Engineer: How does a binder cover an oily patch of helices while satisfying the lysines, arginine and glutamates around it? That is the problem posed by this site on the Death-on-curing protein from Eubacteriales.

The target is: MKRISVEQVIKLHDKLVGATGGHTGVRDFKLLESALNNAYATFDGRDLYEALEAKCANICFCMVYNHPFIDGNKRIGLYVMLILLEYNEMKLDFSQDDLVDLGLGIANGTYKQDYIQKWIIDHKV

The starting minibinder, 74 residues long, is: SREEILERLEEKLDKVLKLSKEEGLSPDEAFGKLLRAVLDIISEMHEEGIENEDEALNEIIDIQVEYSEKVYSQ

In silico complex, binder last:
């Protein structure tokens, strides 16, 4: 699977949040590394998250749950997930309303990782 | 070519910036439109078989970052 680096994610986040008046910056670098790397974890030599959509959903969820940035964890989580899906050649079709609804459900704790994975599958072209 | 891909990204992002200046965009609208431009250009990169995709992705991110600053400052 093609990946995105911690440095690329920080760069994206800085302008995504800074321009909207939020506090930029990494709150916890170890939690950021964890959010981006947990998707590739193995147990007994097997991937915990085998499918591309499972890995990308895990990254999005962990970016929000781990709260590695001071602000904008939801937005960067969605951004990284959707970029990674496209970078790995999975095309999605969704409206602006679909994206807003997903973000709200993640932020308020309604949508967990399994829901995010289903959302990806349901919007696959 | 990679240069052509990046020029097309700039064209897509110029349209978002123009819309932002002329009509205004909510933060959610700006986010969605900036994201759509990046997703579309990544798709075009794959369709055209651009080499050194990691370097191309870095350049795509740099350009998107520059435009995000402009769009959100409206």

Analyst: All structures and outcomes here come from computation, with nothing measured experimentally. Each variant is compared with the parent, meaning the best design so far.

Engineer: What do V65S and Y72K do in the binder's third helix?

Analyst: They are expected to reduce affinity. Ser65 trades packing against target Lys11, Leu12 and Lys15 for a hydrogen bond to the Lys11 backbone. Lys72 keeps target Ala19 but loses Leu16 and Thr20. Lost nonpolar contact may be the cost, though neither swap is isolated.

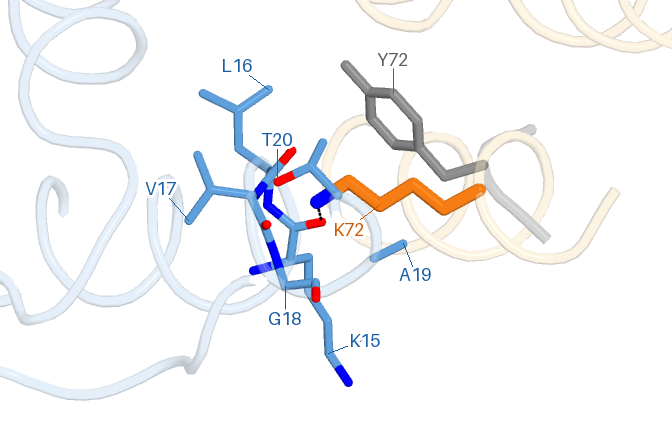
Y72K near target Leu16, Ala19 and Thr20, with the old side chain gray, the new one orange and target residues blue. Only one of the repeated predictions is pictured each time, with dashes for its possible hydrogen bonds; the text counts only contacts that most of the models share.

Engineer: And F31L, in the second helix?

Analyst: That variant is predicted to bind more weakly. Phe31 lies against target Leu16, Arg75, Leu78, Tyr79 and Leu99, whereas leucine makes only a backbone hydrogen bond to Tyr79. In this parent, it apparently leaves the space underfilled.

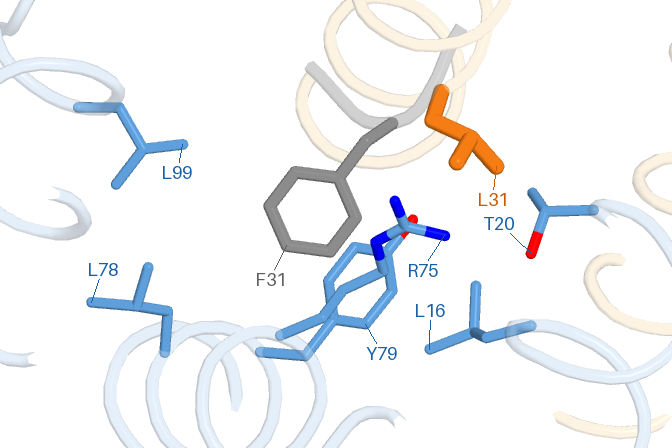
F31L among target Leu16, Arg75, Tyr79 and Leu99.

Engineer: What about V65A?

Analyst: It is expected to enhance affinity, and becomes the parent. Alanine keeps target Lys15 while giving up Lys11 and Leu12. The contacts don't explain the gain, though a small nonpolar group might let the helix settle better.

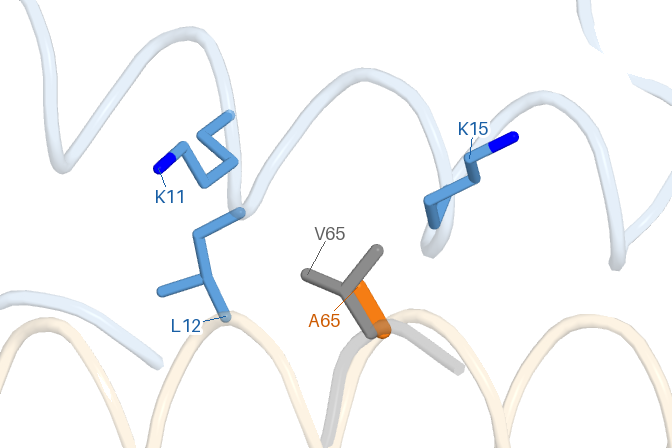
V65A beside target Lys11, Leu12 and Lys15.

Engineer: How do Q64R and Y72M fare on the third helix?

Analyst: Weaker binding is predicted. Arg64 preserves glutamine's hydrogen bond and packing with target Tyr79, and Met72 still meets target Ala19 and Thr20, so the contacts leave the loss unexplained.

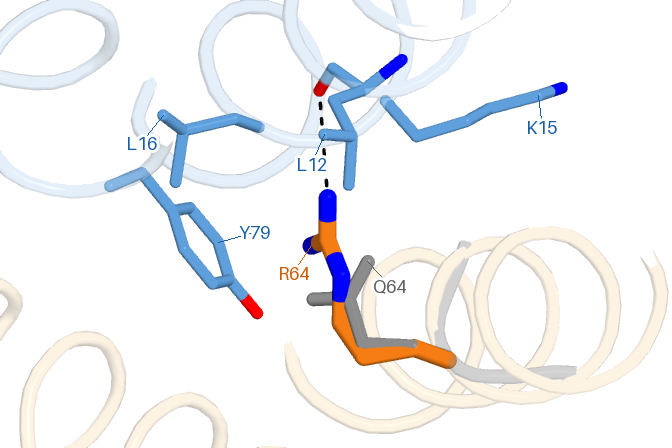
Q64R near target Leu12, Lys15 and Tyr79.

Engineer: And E29P with I42R, on the second?

Analyst: These are expected to reduce affinity sharply, and no reliable binding arrangement emerges. Glu29 only grazes target Gln96, while Ile42 rests on target Glu86 and Tyr87. Proline could disturb the helix, or arginine could fit poorly.

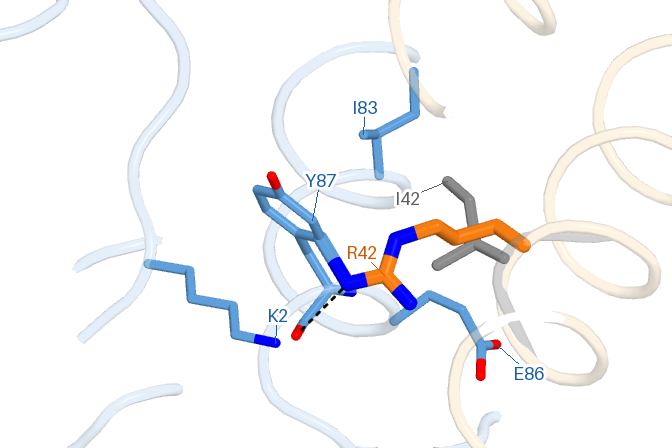
I42R with target Ile83, Glu86 and Tyr87.

Engineer: What does E53L do in the third helix?

Analyst: Predicted affinity hardly changes. Leucine replaces a salt bridge to target Lys2 with packing and still touches target Tyr87, suggesting that this charge pair is dispensable. The parent stays.

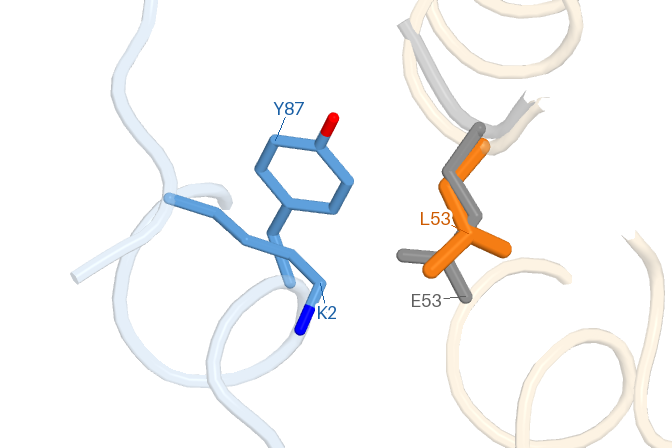
E53L beside target Lys2 and Tyr87.

Engineer: Suppose F31L comes with Q64M and V71L?

Analyst: This variant is predicted to bind more tightly, and all three swaps carry forward. Leu31 now lies against target Leu16, Arg75 and Tyr79. Met64 gives up the hydrogen bond to target Tyr79 but packs between it and Leu12. Position 71 makes no lasting contact either way. Since F31L alone was unfavorable, its effect seems to depend on its surroundings, which now include Ala65 too.

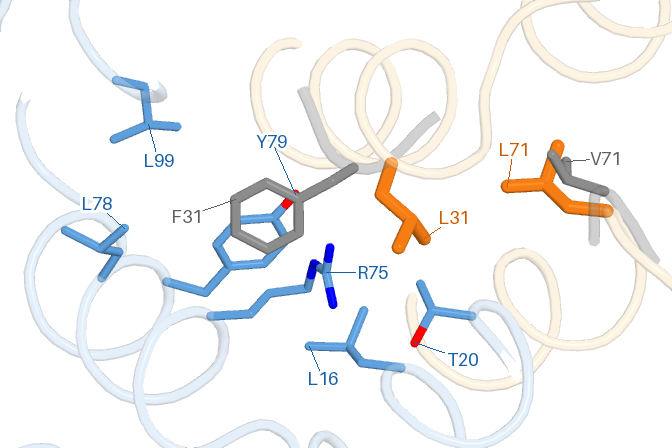
F31L and V71L, with target Leu16, Arg75 and Tyr79.

Engineer: What about L35W and I61F, one on each contact helix?

Analyst: Much weaker binding is predicted. Trp35 adds target Leu12 to Tyr79 and Ile83, while Phe61 keeps target Ile4 and exchanges Gln8 for Ile83. Binder Asp28 and Leu31 both lose target Arg75, so the larger rings may displace the binder.

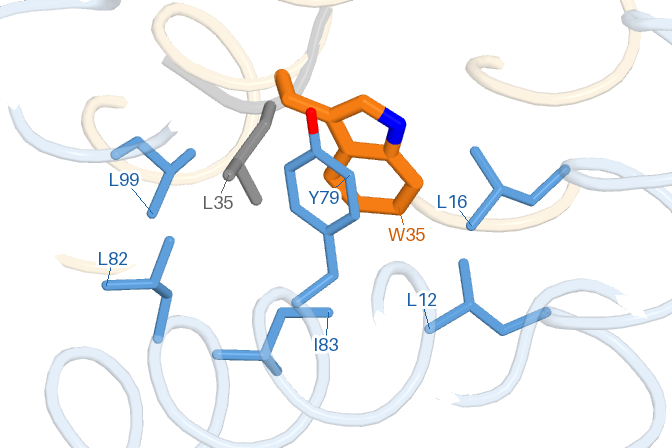
L35W among target Leu12, Tyr79 and Ile83.

Engineer: And E53Q?

Analyst: Affinity is expected to stay about level. The salt bridge to target Lys2 becomes a hydrogen bond, which apparently serves as well. The parent keeps Glu53.

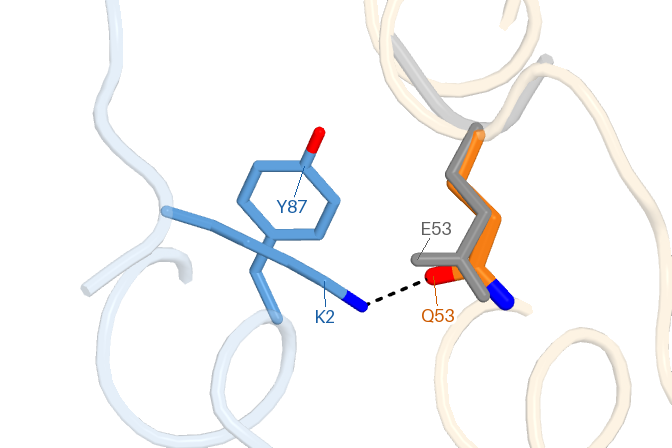
E53Q near target Lys2 and Tyr87.

Engineer: How about L31Q with S68A, in the third helix?

Analyst: Predicted binding is similar, so neither is kept. Gln31 retains contact with target Leu16 and hydrogen bonds to its backbone and to Arg75. Ala68 adds target Leu16 to Lys15. Binder Asp28 loses its salt bridge to target Arg75, perhaps offsetting those gains.

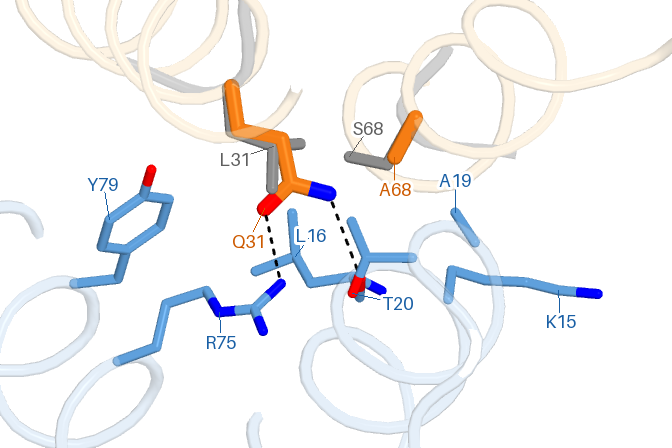
L31Q and S68A with target Lys15, Leu16 and Arg75.

Engineer: What happens with G32Y and H46K in the second helix, plus E53W?

Analyst: They are expected to reduce affinity greatly. Tyr32 reaches target Phe94, Ser95 and Gln96, and Trp53 trades its salt bridge for packing against target Lys2 and Tyr87. Lys46 loses histidine's hydrogen bonds to the target backbone at Glu86 and Tyr87. That loss or the added bulk could be responsible.

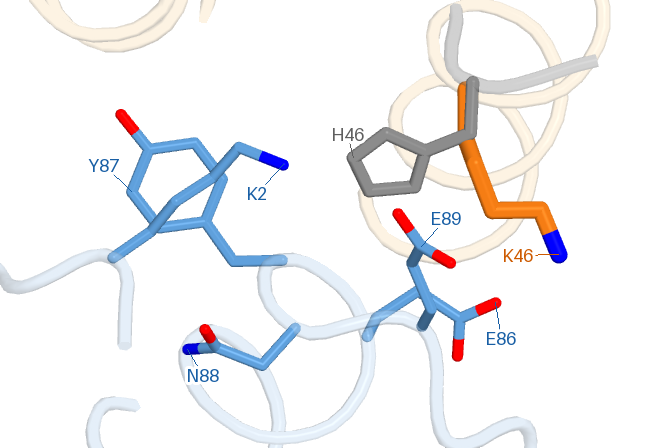
H46K beside target Glu86, Tyr87 and Glu89.

Engineer: And L35I alone?

Analyst: It is predicted to bind more weakly. Isoleucine still touches target Tyr79 and Ile83, but binder Leu31 loses target Leu16 and Tyr79. Branching nearer the backbone may shift the neighboring helical turn.

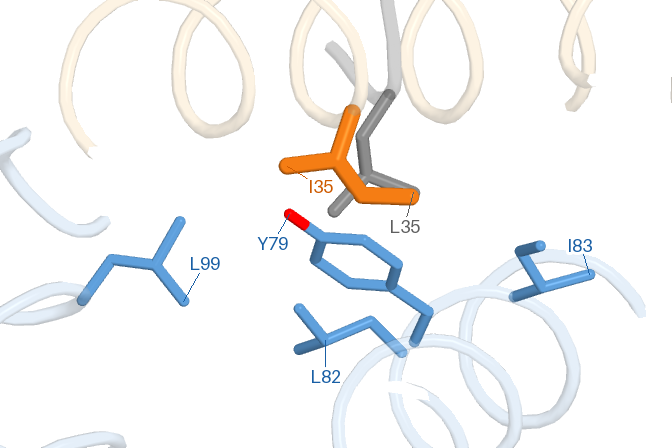
L35I near target Tyr79, Leu82 and Ile83.

Engineer: What of L57A, I61Y and E69M along the third helix?

Analyst: Predicted affinity falls steeply. Ala57 offers target Tyr87 a smaller surface, Tyr61 exchanges target Ile4 for Ile83, and Met69 forfeits the salt bridge to target Lys15. Any of these could contribute.

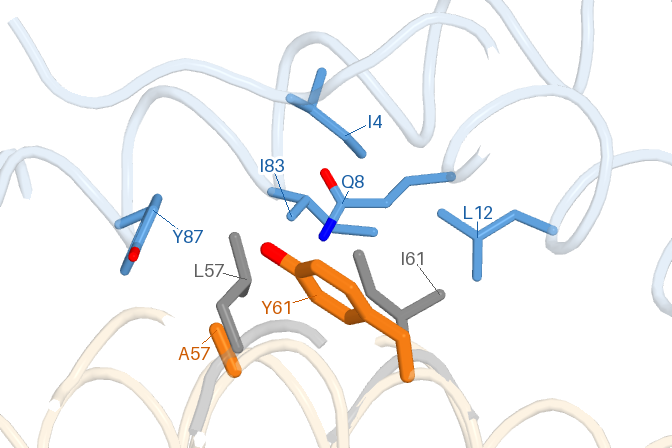
I61Y and L57A with target Ile4, Gln8, Ile83 and Tyr87.

Engineer: And P27I with G32D, early in the second helix?

Analyst: The pair is expected to enhance affinity and joins the parent. Ile27 extends proline's contact with target Thr20 to Ala19. Gly32 offers just a backbone hydrogen bond to target Tyr79; aspartate adds a salt bridge to Arg75, hydrogen bonds to Tyr79 and Gln96, and packing against Gln96 and Leu99. A short acid plausibly suits these polar neighbors, although its share of the gain is unknown.

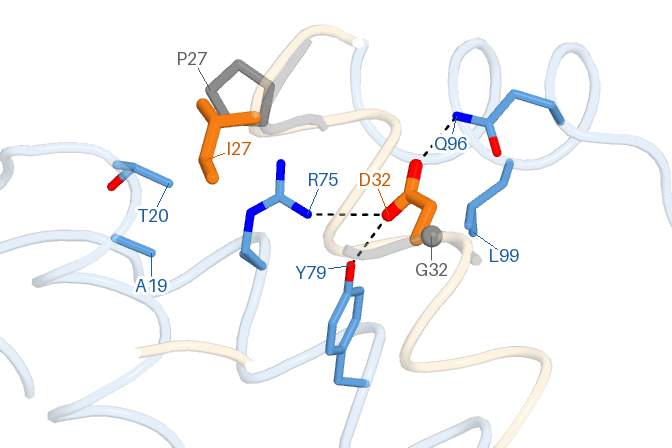
G32D and P27I with target Ala19, Thr20, Arg75, Tyr79 and Gln96.

Engineer: What do R36Q, D54E and D62N do across the two helices?

Analyst: They leave predicted affinity much the same and are not retained. Gln36 loses arginine's hydrogen bonds to the target backbone at Phe94 and Ser95. Position 54 still only brushes target Tyr87, and Asn62 replaces a salt bridge to target Lys11 with a hydrogen bond.

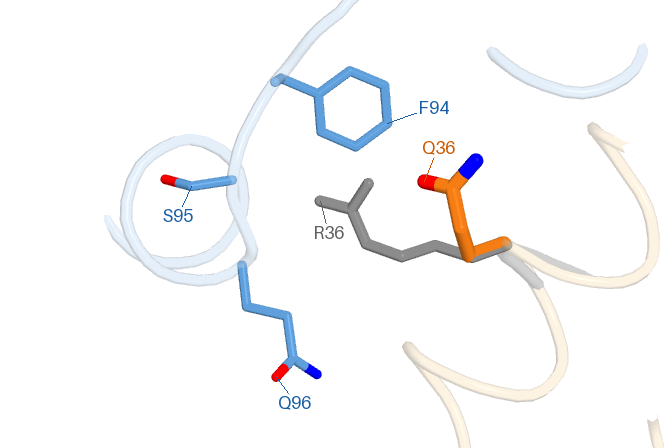
R36Q beside target Phe94, Ser95 and Gln96.

Engineer: And R36Q with S43G and S68A?

Analyst: Little change in binding is expected, and the parent stands. Arginine's backbone bonds disappear again, position 43 stays marginal near target Glu86, and Ala68 keeps target Lys15. Those bonds seem to contribute little.

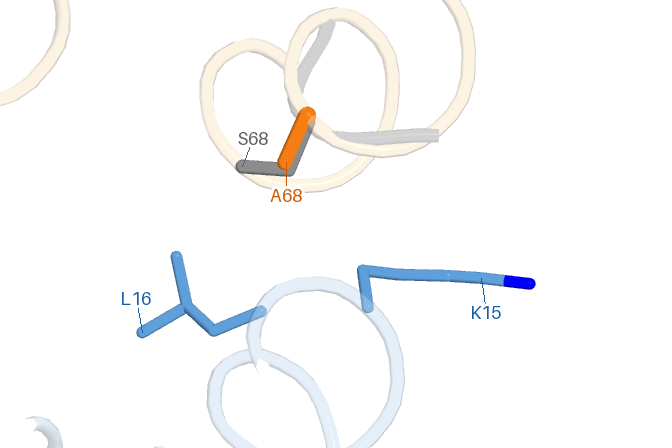
S68A near target Lys15 and Leu16.

Engineer: How about D28E, R36K and D62E?

Analyst: This variant is predicted to bind about as tightly as the parent, which stays. Glu28 touches target Arg75 without the salt bridge, Lys36 keeps the bond to target Phe94, and Glu62 still pairs with target Lys11. These positions appear tolerant of changes in length.

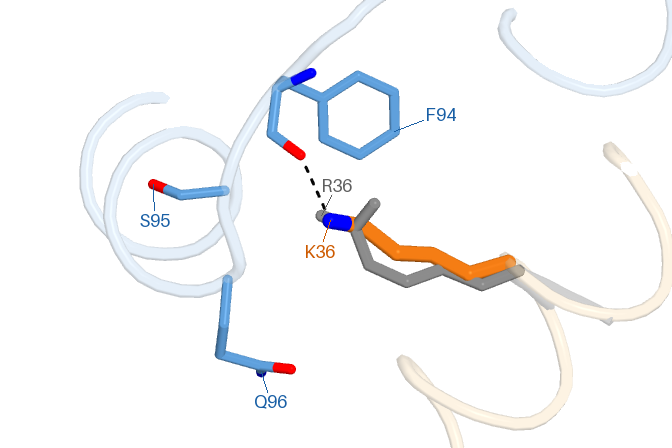
R36K with target Phe94 and Ser95.

Engineer: What follows from E53L, L57E and I61L?

Analyst: A large drop in affinity is predicted. Glu57 takes over the salt bridge to target Lys2, and Leu61 adds target Ile83 and Tyr87, while binder Met45 loses Tyr87. E53L was neutral in an earlier parent, so suspicion falls on the charge at 57 or the altered shape at 61.

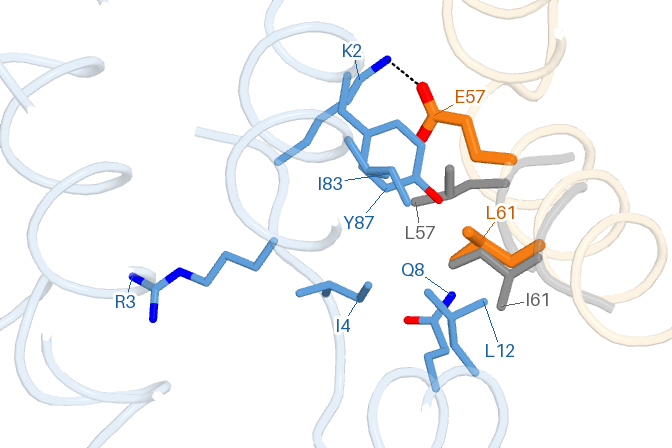
I61L and L57E among target Lys2, Ile4, Ile83 and Tyr87.

Engineer: And E53Q with S68V?

Analyst: Expected affinity is essentially unchanged, so neither carries forward. Gln53 again hydrogen bonds to target Lys2, and Val68 adds target Leu16 to Lys15 without evident benefit.

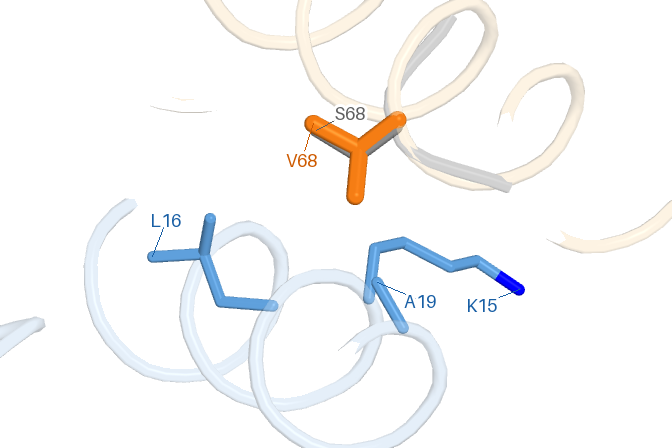
S68V beside target Lys15, Leu16 and Ala19.

Engineer: Which design is best overall?

Analyst: The one carrying P27I, F31L, G32D, Q64M, V65A and V71L. It is predicted to bind far more tightly than the start, with a confidently modelled interface.

Its sequence is: SREEILERLEEKLDKVLKLSKEEGLSIDEALDKLLRAVLDIISEMHEEGIENEDEALNEIIDIMAEYSEKLYSQ

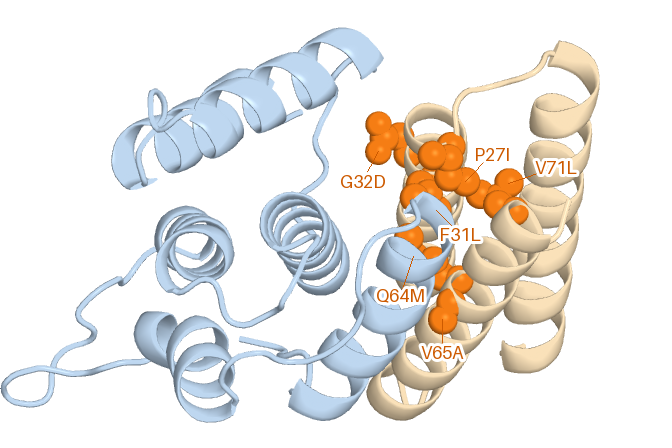
The final complex, with the target pale blue, the binder pale orange and side chains that differ from the start as orange spheres.

Engineer: So what does this target want from a binder?

Analyst: The predictions favor a center of moderately sized nonpolar side chains: Leu31, Leu35, Ile61 and Met64 against target Ile4, Leu12, Leu16, Tyr79 and Ile83, with a small Ala65 alongside. At one end they favor Ile27 together with Asp32, whose acid meets target Arg75 and Gln96. At the other, they favor keeping binder Ile42, His46 and Leu57 around target Tyr87, though that evidence comes from combined swaps. Binder positions 36, 53, 62 and 68 appear permissive, while the choice at 31 depends on context.

They disfavor isoleucine at 35, and combinations that put aromatic rings at 35 or 61 or charges at 42, 46 or 57. Extra contacts at one residue are no assurance of tighter predicted binding, especially when its neighbors lose theirs.